Scientist: The binder covers an edge strand and neighbouring helix of a GNAT acetyltransferase domain from Pseudomonas oryzihabitans, along with nearby loops. I number each chain separately.

The target sequence is MERRTDGVLLGLLGISPVAPDLPCTSAVEIGWRLDRPYWGKGYASRGAQLALAHAFHTLGLDEVVAFTAAANQPSLAVMRRLAMADAGHFEHPRLPPGHPLRPHRLFRLTQAQWTAARTAAE

The starting 79-residue minibinder is QMLAIELRSKKGPGLFFYTPALPDKKGNQKVTLFRIDDDGNSATKVLDFTVPPGQPGVIIDLDTKEVTPSDKKPPPPYN

Structure prediction before any mutation:
Amino acid sequence: MERRTDGVLLGLLGISPVAPDLPCTSAVEIGWRLDRPYWGKGYASRGAQLALAHAFHTLGLDEVVAFTAAANQPSLAVMRRLAMADAGHFEHPRLPPGHPLRPHRLFRLTQAQWTAARTAAE
Amino acid sequence: QMLAIELRSKKGPGLFFYTPALPDKKGNQKVTLFRIDDDGNSATKVLDFTVPPGQPGVIIDLDTKEVTPSDKKPPPPYN
Repeated sequence: MERRTDGVLLGLLGISPVAPDLPCTSAVEIGWRLDRPYWGKGYASRGAQLALAHAFHTLGLDEVVAFTAAANQPSLAVMRRLAMADAGHFEHPRLPPGHPLRPHRLFRLTQAQWTAARTAAE
Repeated sequence: QMLAIELRSKKGPGLFFYTPALPDKKGNQKVTLFRIDDDGNSATKVLDFTVPPGQPGVIIDLDTKEVTPSDKKPPPPYN
């Protein structure tokens, strides 16, 4: 998670185990939070590619997941740009029933899918 | 679960990512923070730190490299 300090613009991506109260508890997730001036400029996608390379090559992971509120169209676009596959939806257990952000979409990316997508883009 | 990482700096803007090792048998996570280089093609390690079980995150002063515990909950995942 990231936070602006003293007017400095910061962006943060992370690779972390999925919380135990979510679907895919044995999975590893990727997430991002960027300050507003970073939005719409490809920083999330490019940063995610570096983080994914570390996850797949250095950590030796077979699969990474991502999820976001169904209403979060910018993050969904990043997930699709990363060639992640839609794996359904769930209700986020930490948001109250009826909360507009409670519906979430789950995406998955295997190392093989990631490698194939990078090769196709060359 | 994403960590509640608060980055503090009085210097220029930056884009970062972190990657933990999977938690060990005692639940400790070894985490490495990277700064994404300005060209966006590579990343440079900034520091390593450990997050003990039950700790939601840390505050990192990027200027001094000091790491202190944070008791703030991770932000909602929809962000």

Colleague: Bear in mind that every structure and binding change here is computed, and none is measured.

Scientist: Is this binder improved by the mutation I5M?

Colleague: It appears not; predicted binding hardly changes. In the binder's first strand, methionine keeps isoleucine's backbone hydrogen bond to target E2 and its contact with target L12. One aliphatic side chain seems to stand in for another, and the starting design remains the running best.

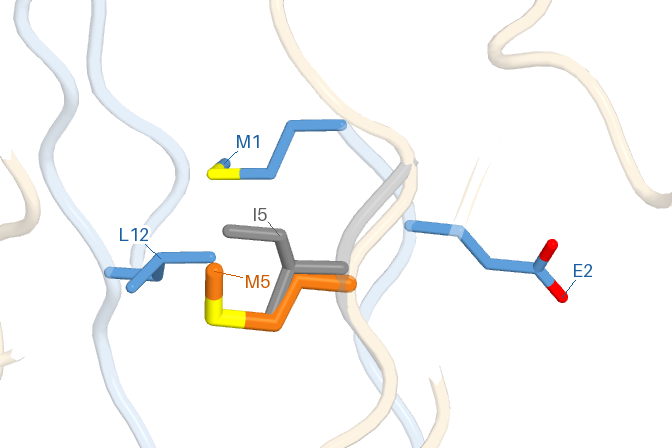
Binder mutation I5M near target M1, E2 and L12, with the old side chain gray, the new one orange and target residues blue. In every panel, a dashed line is a polar contact in that particular model; the description keeps to bonds found in a majority of the models.

Scientist: Does M2F make the binder–target association less stable?

Colleague: No, modelled stability is about the same. Methionine in this binder loop lies against target G14, E29 and G31, and phenylalanine also reaches S16 and I30. The wider footprint brings no clear benefit, so methionine stays.

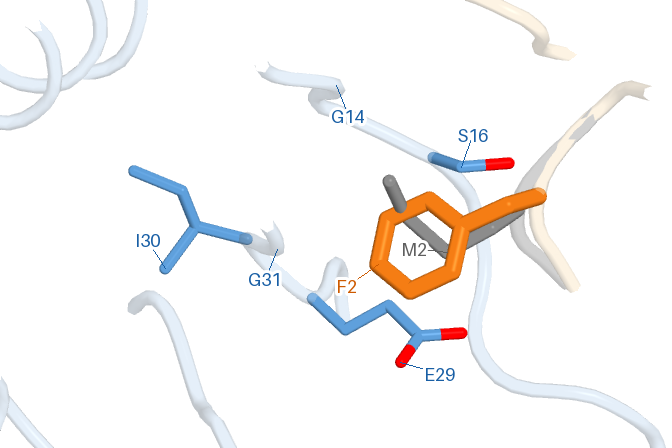
Binder mutation M2F with target G14, S16, E29, I30 and G31.

Scientist: Is F17Y together with N79I bad news for binding?

Colleague: Neither good nor bad, by prediction. In the binder's second strand, tyrosine meets the same target residues as phenylalanine: L13, L50, A51 and H54. Binder position 79 only grazes the target before and after. Neither mutation is kept.

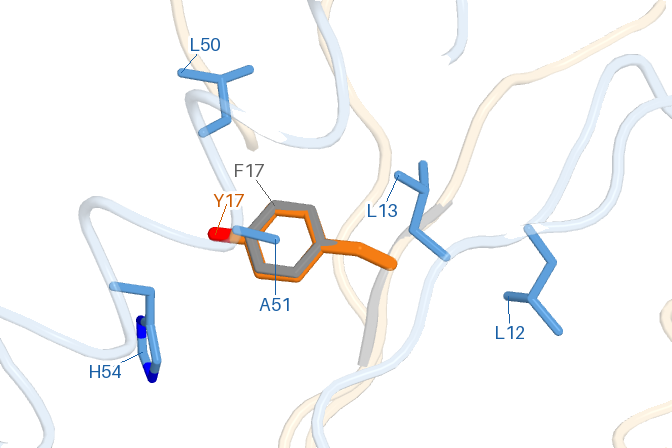
Binder mutation F17Y with target L13, L50, A51 and H54.

Scientist: Does G14A improve the binder?

Colleague: It appears so; predicted binding strengthens. At the start of the second strand, glycine's backbone bonds to target L9, G11 and Y38, whereas alanine's bonds to L10 and G11. Binder L7 and F16 gain contact with target L9, and binder L15 with target L10. Alanine restricts the backbone more than glycine, which may help settle this stretch. This candidate becomes the running best.

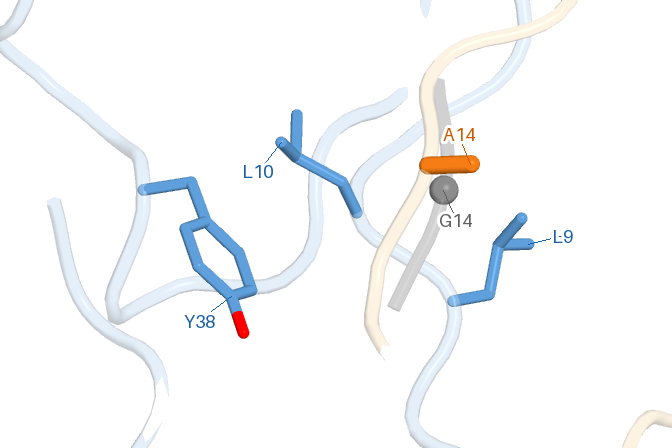
Binder mutation G14A with target L9, L10 and Y38.

Scientist: Do Y18Q and P77K together destabilize the association?

Colleague: Yes, it is predicted to be far less stable. Binder Y18 lies across target L12, L13 and G14. Glutamine keeps the backbone pairing and hydrogen-bonds to target S16, but gives up the packing against L13. Near the binder's end, K77 forms a salt bridge with target E29, where proline hardly touched the target. The binder shifts, and its Q1 loses hold of target S16 and P17. Losing the ring may matter, but either mutation could be responsible. Both are dropped.

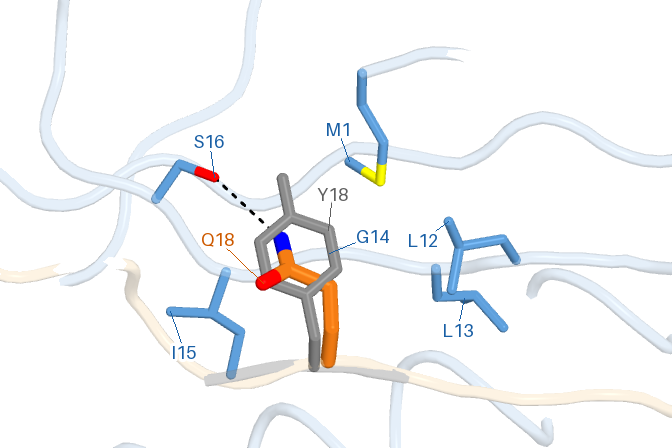
Binder mutation Y18Q with target L12, L13, G14, I15 and S16.

Scientist: Is P77N bad news for binding?

Colleague: The prediction is neutral. Proline brushes target L95 and H104, and asparagine brushes R33, L101 and H104. Such light contact probably gives this tail position little influence. The running best is unchanged.

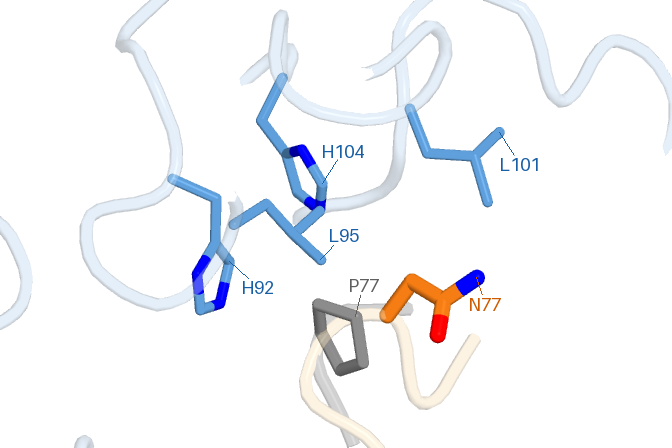
Binder mutation P77N with target H92, L95, L101 and H104.

Scientist: Is the binder improved by I5Y?

Colleague: It appears not; predicted binding worsens sharply. Tyrosine still touches target L12, while binder F17 loses contact with target L50. Since methionine is tolerated here, a rigid ring may fit poorly where an aliphatic chain fits, although the contacts don't establish that. Isoleucine stays.

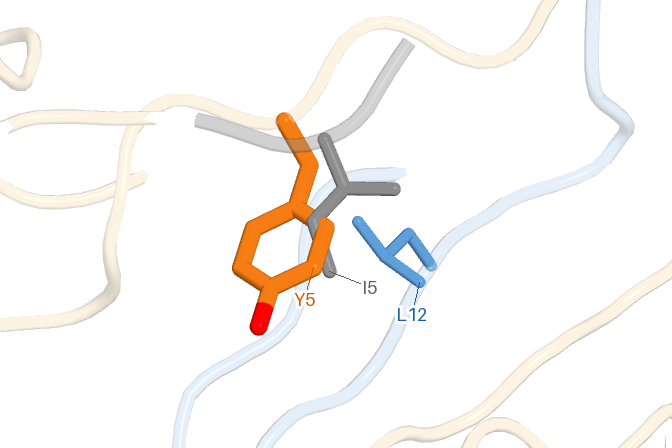
Binder mutation I5Y beside target L12.

Scientist: Does A14I make the association less stable?

Colleague: Yes, much less stable in the model. The backbone bonds to target L10 and G11 survive, and binder F17 again parts from target L50. Isoleucine branches right beside the backbone, which might be awkward at this spot, but the local contacts show no cause. Alanine is retained.

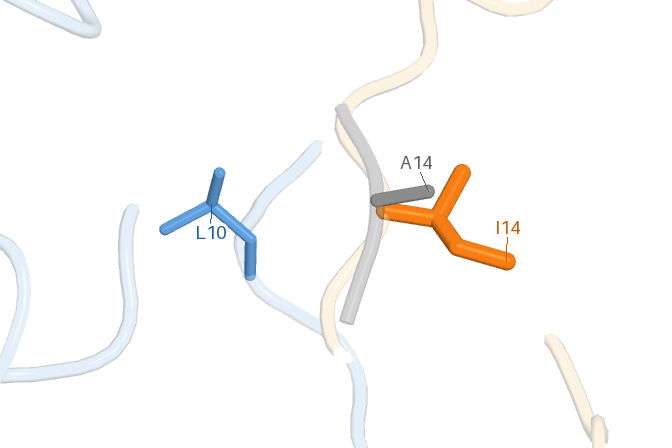
Binder mutation A14I beside target L10.

Scientist: Would L7K with F17Y be bad news?

Colleague: Yes, binding is expected to weaken. Lysine replaces leucine against target L9, and binder position 17 keeps its partners. A charged group beside a leucine is a plausible cost, especially as F17Y was part of a neutral pair earlier, but neither mutation appears alone. Both are set aside.

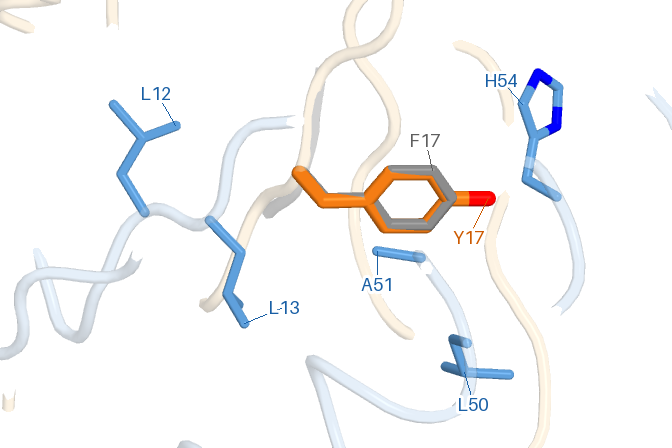
Binder mutation F17Y with target L12, L13, L50, A51 and H54.

Scientist: Does P77F improve the binder?

Colleague: Apparently not; computed binding stays level. Phenylalanine settles against target L101 and H104, making firmer contact than proline, while binder P20 loses contact with target I15. The extra packing yields no net gain, and the mutation is not kept.

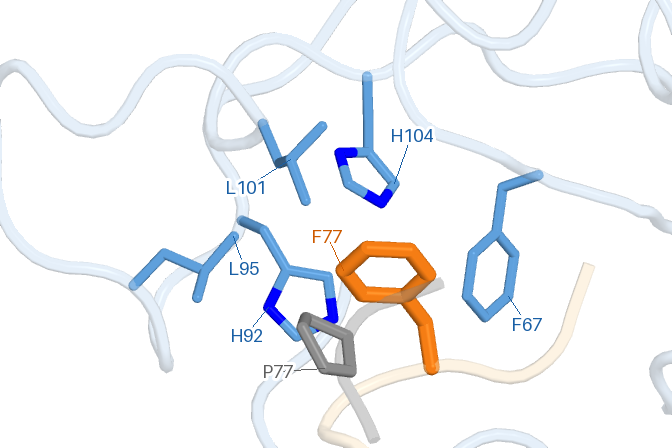
Binder mutation P77F with target L95, L101 and H104.

Scientist: Do Q1E and L33N loosen the association?

Colleague: Yes, the predicted loss is large. At the binder's first position, glutamate keeps glutamine's contacts with target S16, P17 and A19 and adds a salt bridge to R94. In the third strand, leucine grazed target L12, and asparagine makes no lasting contact. Removing that leucine might unsettle the binder's own fold, though the two effects can't be separated. The running best stands.

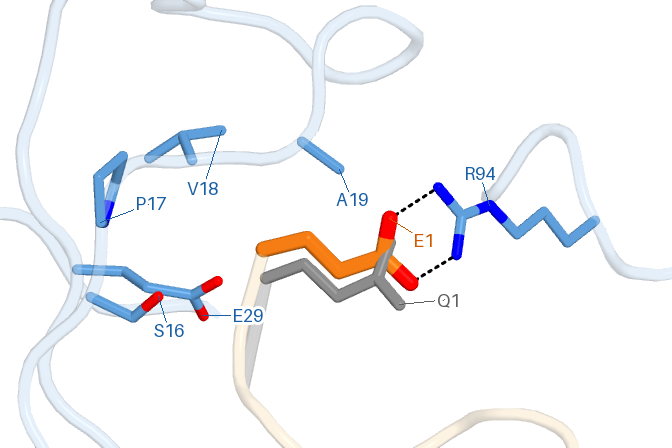
Binder mutation Q1E with target S16, P17, A19 and R94.

Scientist: Is P20R bad news for binding?

Colleague: No, the prediction is good news. Proline, at the end of the second strand, rests on target I15 and S16 but has no backbone NH to donate. Arginine forms a backbone hydrogen bond with target I15 and lies along S16 and P17. Binder Q1 also gains a bond to target E29, although binder F17 leaves target L50. Longer strand pairing may contribute, along with the new side chain. This candidate is now the running best.

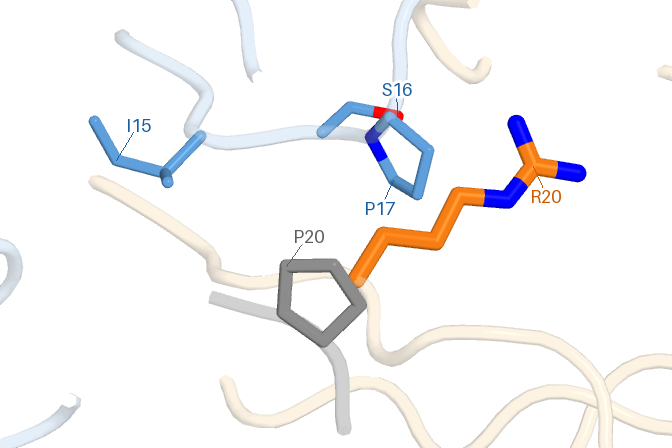
Binder mutation P20R with target I15, S16 and P17.

Scientist: Is the binder improved by S42W?

Colleague: It appears not; nothing much changes in predicted binding. Serine and tryptophan both merely skim target L50 from a binder loop, so the added bulk seems to find no pocket. Serine stays.

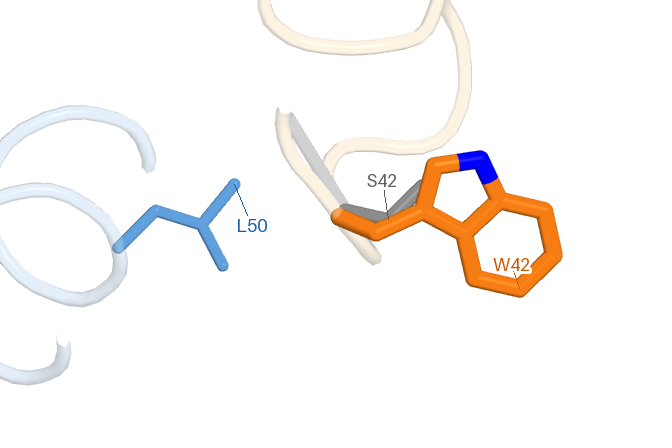
Binder mutation S42W near target L50.

Scientist: Does R20F make the association less stable?

Colleague: Yes, modelled stability falls. Phenylalanine keeps the backbone bond to target I15 and the contacts with S16 and P17, so that bond alone doesn't account for arginine's advantage. Binder Q1 loses its bonds to target S16 and E29, suggesting that the ring disturbs the binder's nearby N-terminus. Arginine is retained.

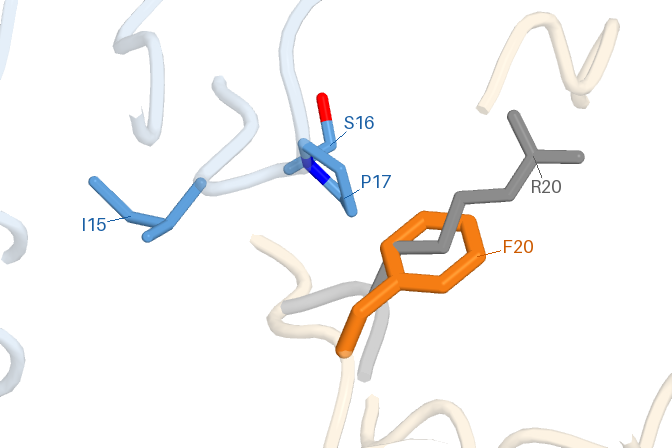
Binder mutation R20F with target I15, S16 and P17.

Scientist: Is A14M bad news?

Colleague: Neither good nor bad, as computed. Methionine keeps alanine's current backbone bonds to target V8 and L10 and adds a bond to G11. Its tolerance suggests that isoleucine's trouble is branching more than size, though the running best has changed in between. Alanine stays.

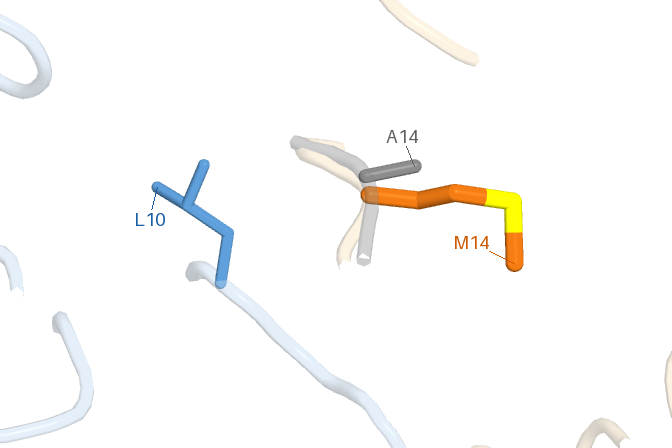
Binder mutation A14M beside target L10.

Scientist: Do Y18F and R20F together improve the binder?

Colleague: It appears not; predicted binding worsens. The binder shifts, and both positions lose their backbone pairing with the target strand. Its F18 now meets target L13, L50 and A51, previously the territory of binder F17, while its F20 moves to target I15, A51, H54, A55 and L59. The strand seems to slip out of register. R20F is unfavorable alone, so Y18F's share is unclear. Neither is kept.

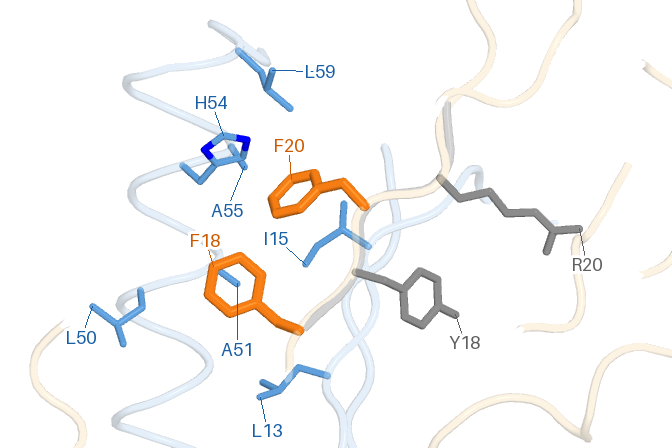
Binder mutations Y18F and R20F with target L13, I15, L50, A51, H54 and L59.

Scientist: Do K10I and P77N make the association less stable?

Colleague: No, it is predicted to become more stable. Binder K10 had no persistent contact, whereas isoleucine sits against target L9 and pairs its backbone with D6 and G7. In the same binder loop, K11 gains a salt bridge to target D6, and G12 a backbone bond to target V8. Binder position 77 trades a backbone bond to target H104 for glancing contacts. That points toward the loop, but K10I is never seen alone, and P77N was neutral in a different background. Both enter the running best.

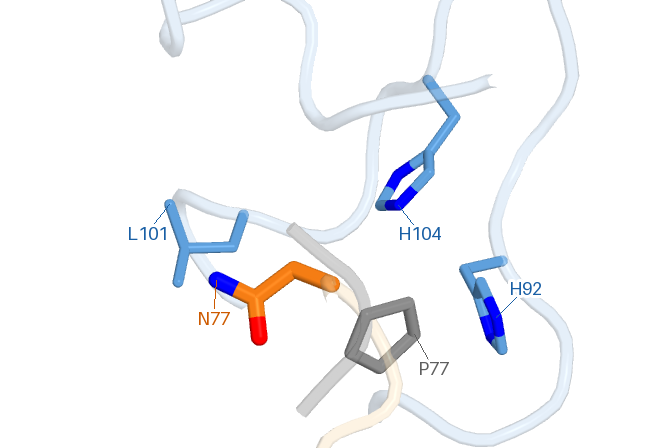
Binder mutation P77N with target H92, L101 and H104.

Scientist: In this background, is R20F bad news for binding?

Colleague: Yes, the prediction is unfavorable. Phenylalanine touches target I15, S16, P17 and V28 but loses arginine's backbone bond to I15. Binder Q1 again loses its bond to target E29. Added nonpolar contact apparently doesn't compensate, so arginine stays.

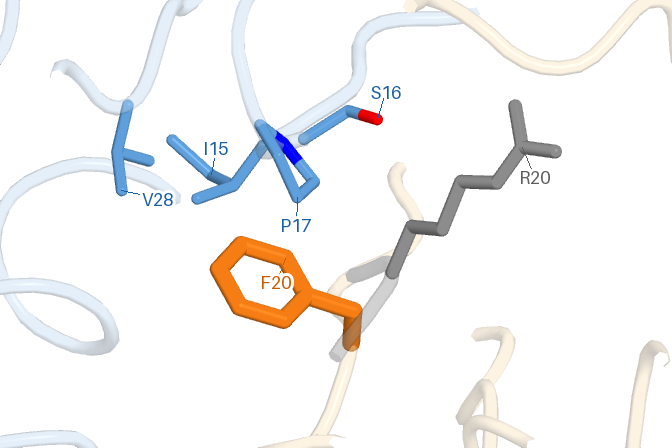
Binder mutation R20F with target I15, S16, P17 and V28.

Scientist: Which design comes out best overall?

Colleague: The one carrying K10I, G14A, P20R and P77N, which is predicted to bind far better than the start.

Its sequence is QMLAIELRSIKGPALFFYTRALPDKKGNQKVTLFRIDDDGNSATKVLDFTVPPGQPGVIIDLDTKEVTPSDKKPPPNYN

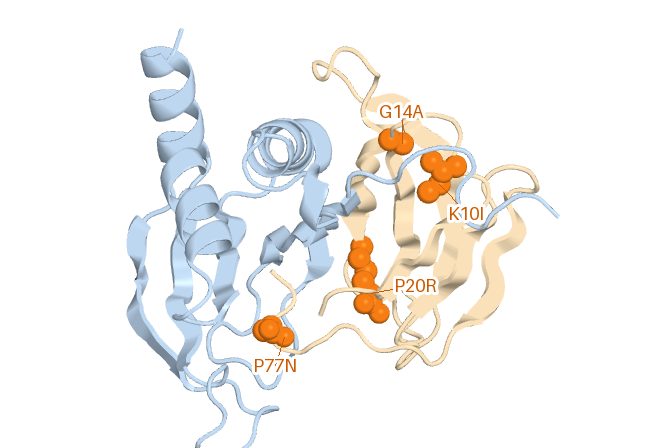
The final complex, with the target pale blue, the binder pale orange and side chains that differ from the start as orange spheres.

Scientist: So what does this target want from a binder?

Colleague: The predictions favor extended backbone pairing, from binder positions 10 to 20 along target D6 to I15. Nonpolar and aromatic side chains flank it: binder I10 and F16 on target L9, binder L15 and Y18 along the target strand, and binder F17, F34 and I36 against the target helix around L50 and H54. Binder Q1 and M2 hold the area around target S16 and E29, and binder Y78 and N79 end up near target W32, though few mutations probe those roles.

At binder position 14, the predictions favor alanine or methionine, with isoleucine to be avoided. Position 5 suits isoleucine or methionine but not tyrosine, and position 20 prefers arginine to proline or phenylalanine. More tentatively, since the evidence comes from paired mutations, they favor isoleucine at 10 and keeping L7, Y18 and L33. Larger rings at 2, 42 or 77 bring no predicted gain, and a new salt bridge is no guarantee of one.